Side-chain replacements in an antibody Fv directed at a DUF86 protein

The site on the target, a DUF86 domain-containing protein from Synechococcales, posed a problem of mixed chemistry. Its helices and loops placed hydrophobic side chains beside charged and polar ones, and covering such a surface means compensating the polar groups for the water they lose.

Target sequence: MQRNSSAYLNDILEAASAIQDATAGIDESTYSATRLIRSSVEREFIIIGEALKVIAQRDPQLFAAIPEGRQIIDFRNLLAHEYLKVSDRVVLGAIQTDLPVLVQLATS

Starting Fv: VH: EVQLVESGGGLVQPGGSLRLSCAASGFYFEYATMHWVRQAPGKGLEWVASIRIATGSTSYADSVKGRFTISADTSKNTAYLQMNSLRAEDTAVYYCARGGDFPYILRYNLEYWGQGTLVTVSS VL: DIQMTQSPSSLSASVGDRVTITCRASQSIEFFLAWYQQKPGKAPKLLIYSTAFLQSGVPSRFSGSRSGTDFTLTISSLQPEDFATYYCQQGYDLPLTFGQGTKVEIK

Predicted starting complex, target first:
Amino acid sequence: MQRNSSAYLNDILEAASAIQDATAGIDESTYSATRLIRSSVEREFIIIGEALKVIAQRDPQLFAAIPEGRQIIDFRNLLAHEYLKVSDRVVLGAIQTDLPVLVQLATS
Amino acid sequence: EVQLVESGGGLVQPGGSLRLSCAASGFYFEYATMHWVRQAPGKGLEWVASIRIATGSTSYADSVKGRFTISADTSKNTAYLQMNSLRAEDTAVYYCARGGDFPYILRYNLEYWGQGTLVTVSS
Amino acid sequence: DIQMTQSPSSLSASVGDRVTITCRASQSIEFFLAWYQQKPGKAPKLLIYSTAFLQSGVPSRFSGSRSGTDFTLTISSLQPEDFATYYCQQGYDLPLTFGQGTKVEIK
């Protein structure tokens, strides 16, 4: 039996919580200097992107309720590309500004 | 599907006023950032103004500050550009465009554009 | 303000040719560079966002790349429908700024 869409939403919320916990109160210089935090954050964003991709494929009505869901999937693609290297400033900004919006949408 | 339809363009004399409308559908308007971009005849693209719908935060190009006002009405899914004290150099096709809500993931990509509405400022 | 310097201003090429258009930012814009195609009398159409990713429905002959603050749009095999003007745009900071455009003419 396939996992339902709410299980993928929970994966997104758990990954988002892990990112927020790992980066609570840190500045860019600390983020840049701390490889384990950077690697963990990048992996959790990949989990978020994969969950959104599955939702987009299997539950288009739910995916439509997550505005900009395609753009989150695209950010995961950026993190996977070696030659485009996403700067630590952009990743931390996404955590601090964009991730809370995604969490709010996913709990609705 | 996403649709943006501009209206309100026309011929106006220097010093006059005009209000452009951008009717939007196919997305959650409240989460969008809406932009106006203009193109003078035979020229390139120039950003004019932006509004982040959720916060009401606005930004303007220096060339239009104090003369133009961007606004939105979420009950009508419509963005507006109020243009006052118009000058000949404001003559252009005015496009509305939608950007994303995630300023760090995508910043200001202009994914969807309307068809444009022509504003002509001449005596 | 971030200045975008686009070159060439125009070019002529034959169907099947490889076409390269460049755009240089006056300061770092990270990966926040978009390419648009505009045909006469039409609104611009997003081709590439975030330097290298194709917008949905854009043919794979279009590609984008970056080296520092220099960005490149490549059309690997020019087609008759690619006659248009192309613009780069930095989406990093306000005011948004565009390159001056490159008109591509088919011989």

All structures and binding changes were computational predictions, and none was confirmed by measurement. Numbering ran sequentially along each chain, with binder residues marked heavy or light. Each trial was compared with the parent sequence, the best design up to that point. The starting Fv had no reliable placement on the target.

Trial 1. The predicted binding change for heavy Tyr104Arg/Ile105Leu, in CDR-H3, was a decrease. An aromatic ring gave way to a positive charge, but neither version docked convincingly, so contacts could not explain the loss.

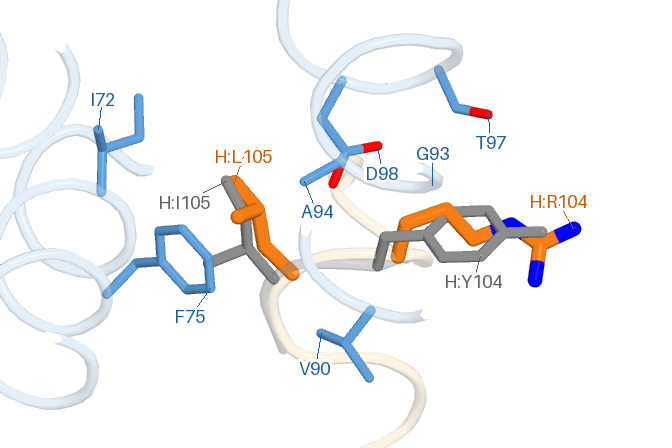
Heavy Tyr104Arg/Ile105Leu near target Ile72, Phe75 and Asp98, with old side chains gray, new ones orange and target residues blue. Each close-up shows one of several predicted models, with close polar atoms joined by dashes; the text follows the consensus of the predictions, so the two can differ.

Trial 2. Our model suggested that heavy Tyr28Trp/Tyr104Ile/Ile105Thr with light Ser50Leu hindered recognition of the target. The replacements spanned CDR-H1, CDR-H3 and CDR-L2, and the pose remained uncertain, so none could be singled out.

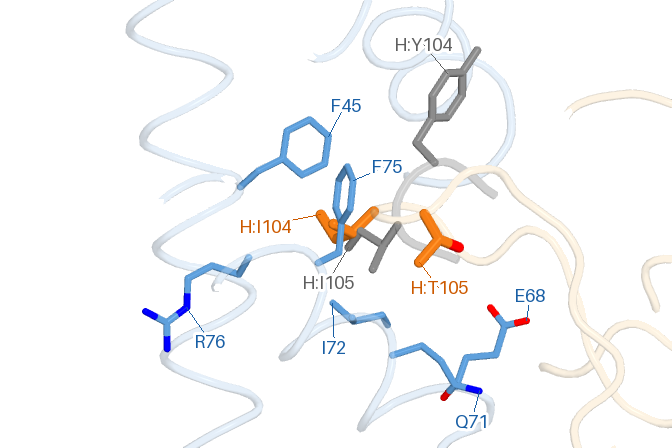
Heavy Tyr104Ile/Ile105Thr near target Gln71, Ile72 and Phe75, with the old binder superposed on the new pose.

Trial 3. The heavy Phe102Ile/Tyr104Asn variant was predicted to bind more weakly than the parent sequence. It removed two aromatic rings from CDR-H3 and yielded no dependable contacts to interpret.

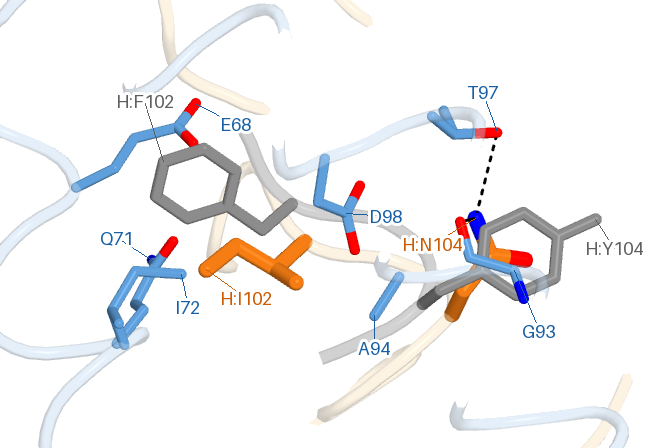
Heavy Phe102Ile/Tyr104Asn near target Ile72, Ala94 and Asp98.

Trial 4. For heavy Tyr31Asp/Ile105Val/Glu111Thr with light Phe31Glu, the computed change in binding was a decrease. Acids replaced aromatics in CDR-H1 and CDR-L1, alongside two CDR-H3 changes, but an unsettled pose left the cause unknown.

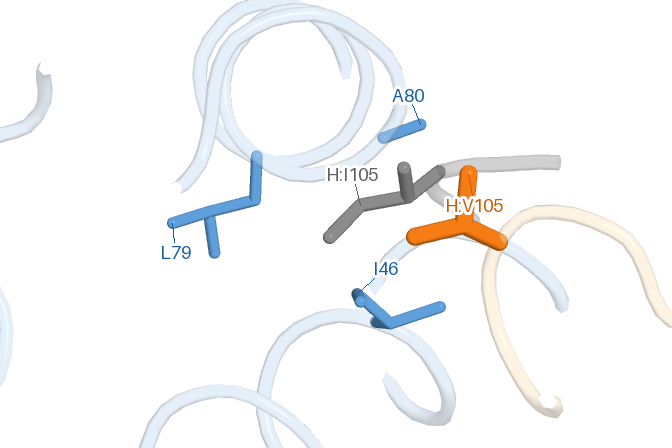
Heavy Ile105Val near target Ile46, Leu79 and Ala80, with the old binder superposed on the new pose.

Trial 5. Modelling suggested that heavy Ile105Tyr alone impaired recognition. This CDR-H3 position may have suited a branched aliphatic group better than a phenol, although no trustworthy pose showed why. The starting Fv remained the parent sequence.

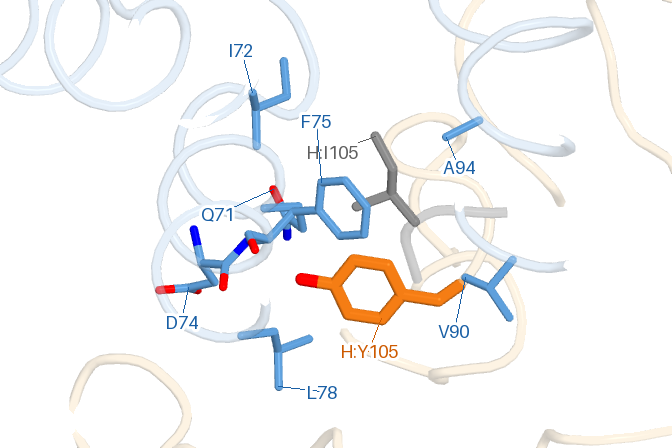
Heavy Ile105Tyr near target Gln71, Ile72 and Phe75.

Trial 6. The heavy Pro103Lys/Asn109Leu variant had stronger predicted binding than the parent sequence and replaced it. The Fv now adopted a defined pose. In CDR-H3, heavy Lys103 lay against target Thr97 and hydrogen-bonded through its backbone to target Asp98, while heavy Leu109 met target Gln71. Proline lacks an amide hydrogen, so its removal plausibly supplied a donor for the carboxylate, but neither replacement was tested alone.

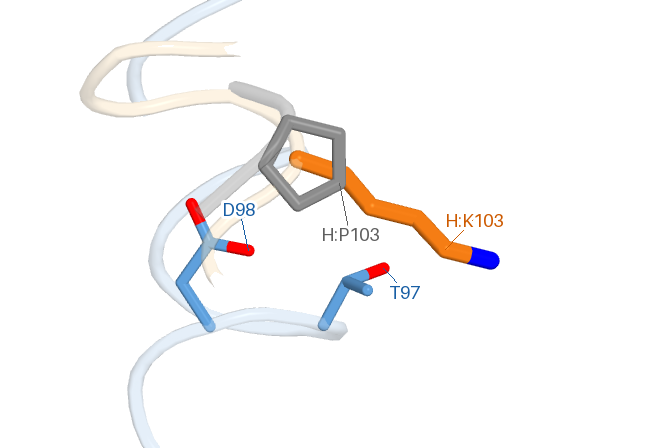
Heavy Pro103Lys beside target Thr97 and Asp98.

Trial 7. The predicted binding change for heavy Leu109Tyr was a large decrease. Leucine had rested on target Gln71, whereas the tyrosine variant could no longer be placed reliably. The ring was probably too bulky for this position.

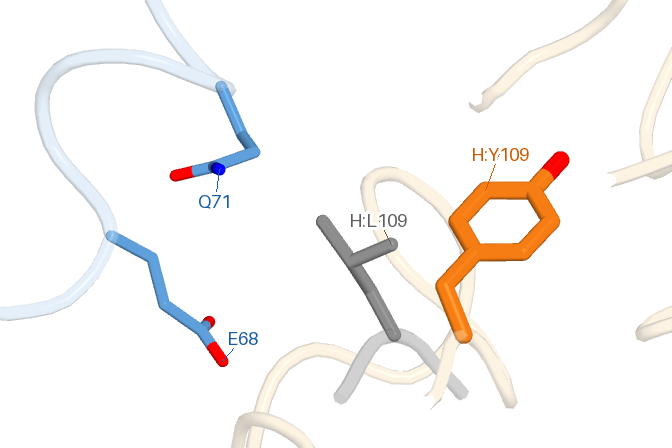
Heavy Leu109Tyr near target Glu68 and Gln71.

Trial 8. Our model suggested that heavy Arg98Ser/Gly99Asp/Gly100Thr/Tyr104Met, all in CDR-H3, severely hindered recognition. Heavy Arg98 had contacted target Pro67, and the heavy Gly100 backbone had hydrogen-bonded to target Glu68. Heavy Tyr104 had covered target Val90, Gly93, Ala94 and Thr97, with a backbone bond to target Asp98. The defined pose disappeared, perhaps through loss of that ring or through placing an acid near target Glu68.

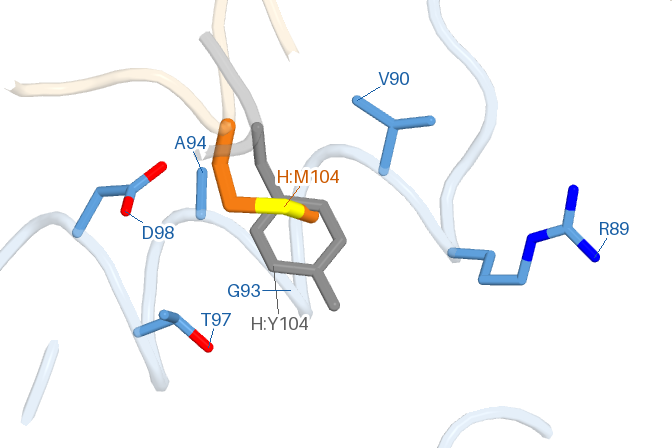
Heavy Tyr104Met near target Val90, Gly93, Ala94 and Thr97.

Trial 9. The heavy Arg98Phe variant was expected to bind less well than the parent sequence. Phenylalanine kept the contact with target Pro67, and heavy Glu111 gained one with target Glu68. Packing therefore did not explain the decline, which may have reflected the removal of positive charge near that target acid.

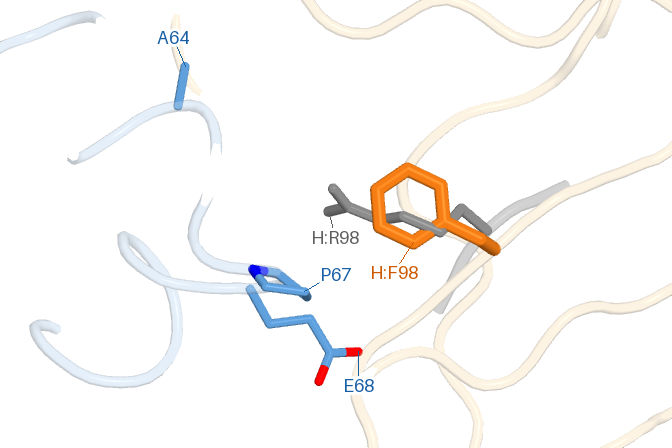
Heavy Arg98Phe near target Ala64, Pro67 and Glu68.

Trial 10. For heavy Gly99Leu, the computed change in binding was a decrease. Glycine had grazed target Pro67 and Glu68, while leucine found no lasting partner. Heavy Arg98 gained a salt bridge to target Glu68, but heavy Phe27, Tyr28 and Tyr31 lost contacts with target Ala65 or Pro67, including a backbone hydrogen bond. The added bulk apparently displaced CDR-H1.

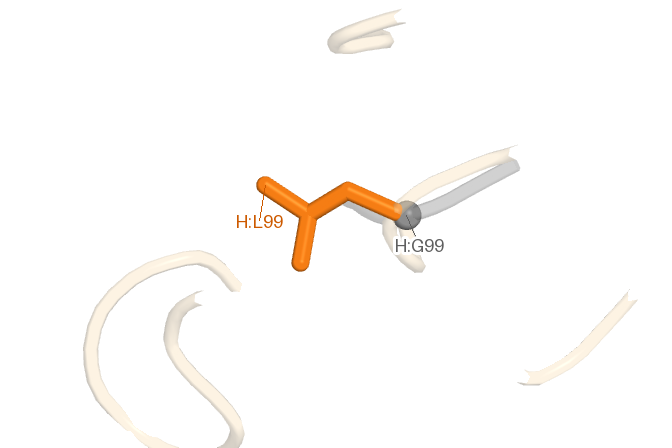
Heavy Gly99Leu, with the old binder superposed on the new pose and no target residue close enough to draw.

Trial 11. Modelling suggested that light Phe31Val, in CDR-L1, enhanced recognition, and it was carried forward. Phenylalanine had contacted target Leu78 and Val86, whereas valine sat against target Leu84. Light Glu30 lost a salt bridge to target Arg89 and gained a hydrogen bond to the target Ser87 backbone. The smaller hydrophobe may have let the two loops fit together better.

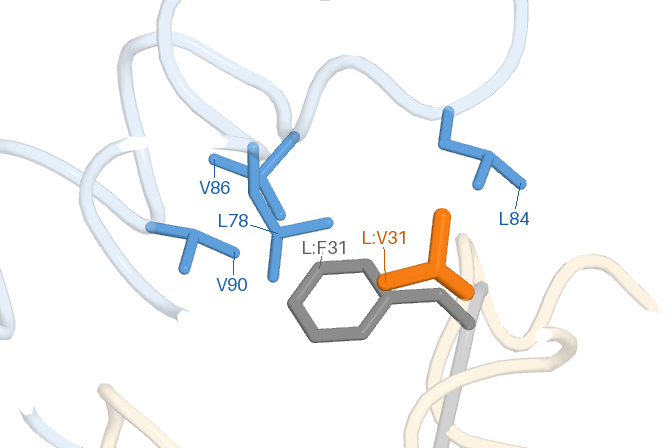
Light Phe31Val near target Leu78, Leu84 and Val86.

Trial 12. The light Tyr92Phe variant had predicted binding on par with the parent sequence, which was retained. This CDR-L3 tyrosine had only brushed target Arg89, and phenylalanine made no persistent contact, suggesting that the hydroxyl mattered little.

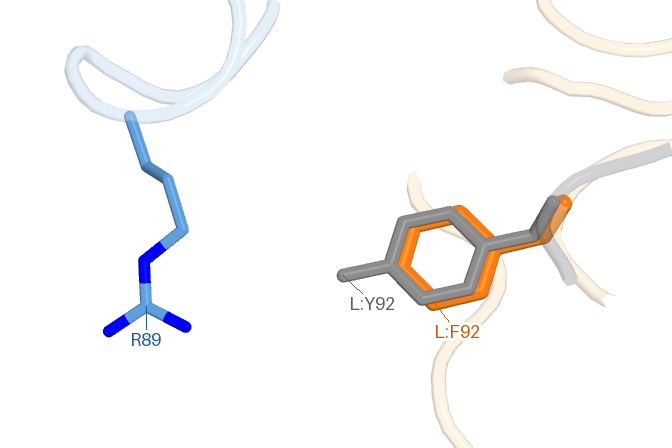
Light Tyr92Phe near target Arg89.

Trial 13. The predicted binding change for light Tyr49Gln/Tyr92Lys was a large decrease. Light Tyr49, a framework residue, had lain across target Gln71 and Asp74 and hydrogen-bonded to the latter. The variant had no dependable pose. Losing that phenol was a plausible cause, although the lysine might also have repelled target Arg89.

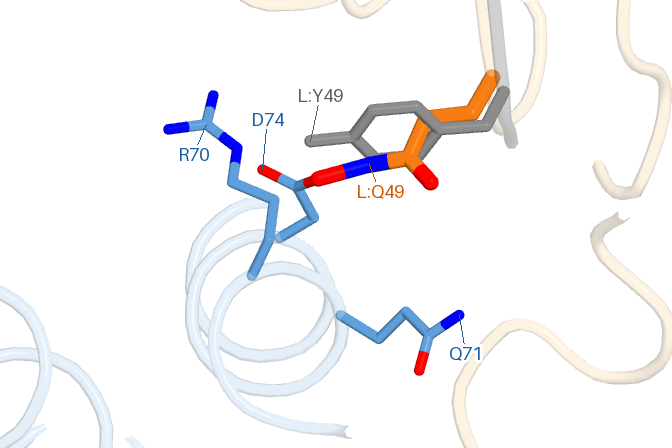
Light Tyr49Gln near target Arg70, Gln71 and Asp74.

Trial 14. Our model suggested that heavy Phe27Trp/Tyr28Phe with light Tyr49Trp/Tyr92Leu hindered recognition. Light Trp49 preserved the packing but not the hydrogen bond to target Asp74, and light Leu92 had no stable partner. Heavy Trp27 kept target Ala65 but lost Pro67, while heavy Phe28 moved to target Pro67 and Leu105, giving up the backbone bond to Ala65. Heavy Glu111 also lost its bond to the target Glu68 backbone. These losses seemingly outweighed gains such as a hydrogen bond from heavy Tyr31 to target Gln104.

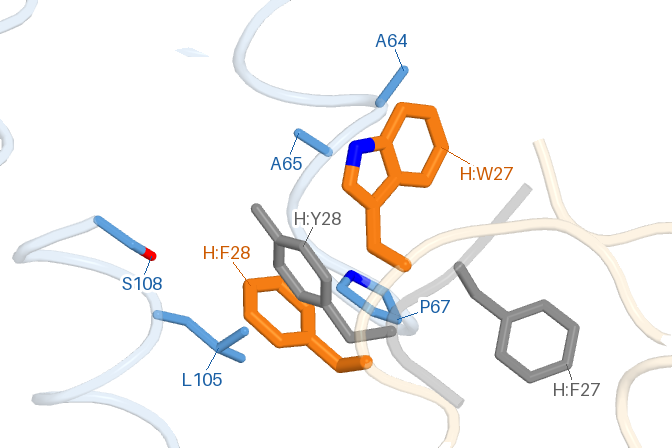
Heavy Phe27Trp/Tyr28Phe near target Ala65, Pro67 and Leu105, with the old binder superposed on the new pose.

Trial 15. The heavy Leu106Trp variant had weaker predicted binding than the parent sequence. Leucine had touched target Glu68 and Gln71, but tryptophan reached only the latter. Heavy Tyr31 lost contact with target Val101, and heavy Glu111 lost its hydrogen bond to target Gln71, consistent with crowding by the indole.

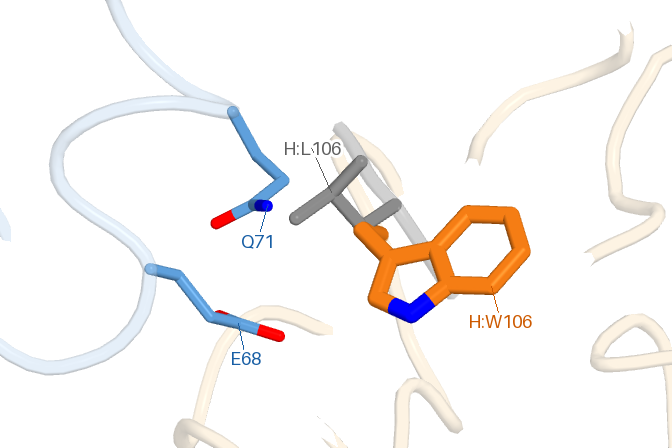
Heavy Leu106Trp near target Glu68 and Gln71.

Trial 16. For heavy Gly100Ser/Leu106Gly/Leu109Thr/Glu111Gly, the computed change in binding was a large increase, and this variant became the parent sequence. Heavy Ser100 nestled against target Pro67 and Glu68 in place of glycine's backbone bond, and heavy Thr109 kept the contact with target Gln71. Heavy Gly106 and Gly111 scarcely reached the target, giving up leucine's packing and glutamate's hydrogen bonds, and light Gln55 lost its bond to target Gln71. In exchange, heavy Ala32 met target Pro67, heavy Ile105 met target Ile72, and heavy Arg98 formed a salt bridge with target Glu68. Less bulk and less negative charge may have let CDR-H3 seat more closely, but the individual contributions were not separated.

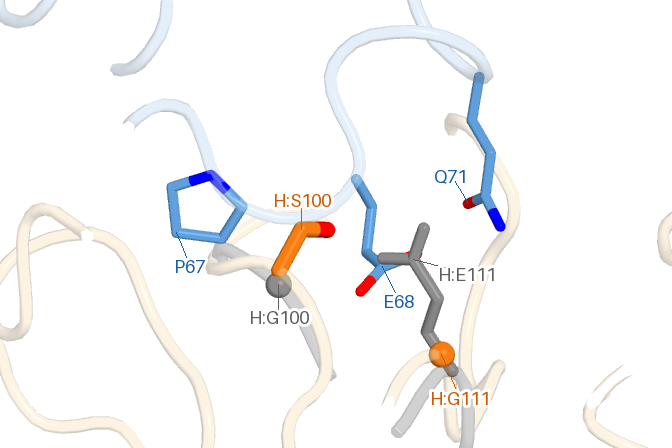
Heavy Gly100Ser/Glu111Gly near target Pro67, Glu68 and Gln71.

Trial 17. Modelling suggested that light Glu30Thr, in CDR-L1, greatly impaired recognition. Glutamate had hydrogen-bonded to both the backbone and side chain of target Ser87, while threonine, probably too short, held no contact. Distant CDR-H1 contacts with target Ala65 and Pro67 also vanished, suggesting that the glutamate helped orient the whole Fv.

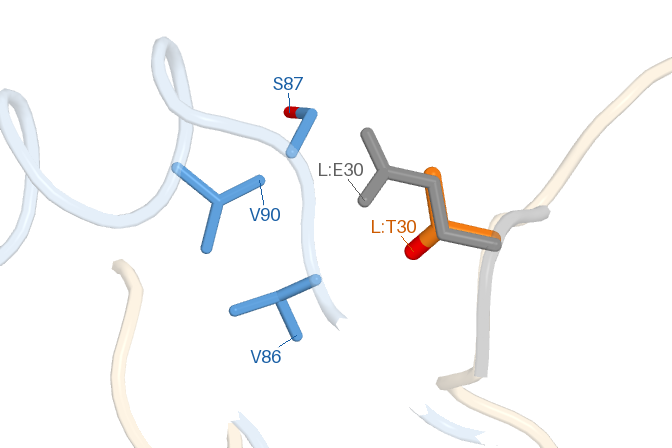
Light Glu30Thr near target Val86, Ser87 and Val90.

The best design came from trial 16 and was predicted to bind far better than the starting Fv, with a confidently modelled interface. It carried heavy Gly100Ser/Pro103Lys/Leu106Gly/Asn109Thr/Glu111Gly and light Phe31Val.

Final Fv: VH: EVQLVESGGGLVQPGGSLRLSCAASGFYFEYATMHWVRQAPGKGLEWVASIRIATGSTSYADSVKGRFTISADTSKNTAYLQMNSLRAEDTAVYYCARGSDFKYIGRYTLGYWGQGTLVTVSS VL: DIQMTQSPSSLSASVGDRVTITCRASQSIEVFLAWYQQKPGKAPKLLIYSTAFLQSGVPSRFSGSRSGTDFTLTISSLQPEDFATYYCQQGYDLPLTFGQGTKVEIK

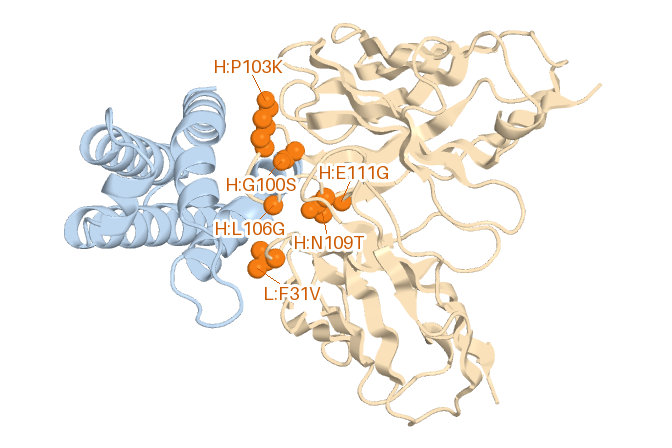
The final complex, with the target pale blue, the binder pale orange and side chains that differ from the start as orange spheres.

The predictions favored a CDR-H3 that combined hydrophobic side chains with available backbone donors. Heavy Phe102, Tyr104 and Ile105 covered a surface including target Ile72, Phe75, Val90 and Val101, while the backbone of heavy residues 103 to 105 bonded to target Asp98. Around target Glu68 and Gln71, the favored combination was a positive heavy Arg98 with small, neutral residues at heavy 99, 100, 106, 109 and 111.

On one flank, aromatic heavy Phe27, Tyr28 and Tyr31 held target Ala65, Pro67 and Leu105. On the other, the predictions favored a phenol at light 49 for target Asp74, a long hydrogen-bond acceptor at light 30 for target Ser87, and a compact hydrophobe at light 31, which joined light Phe53 on target Leu78 and Leu84. They disfavored leucine at heavy 99, aromatic rings at heavy 98, 105, 106 or 109, and designs that gave up heavy Tyr104 or those light-chain hydrogen bonds.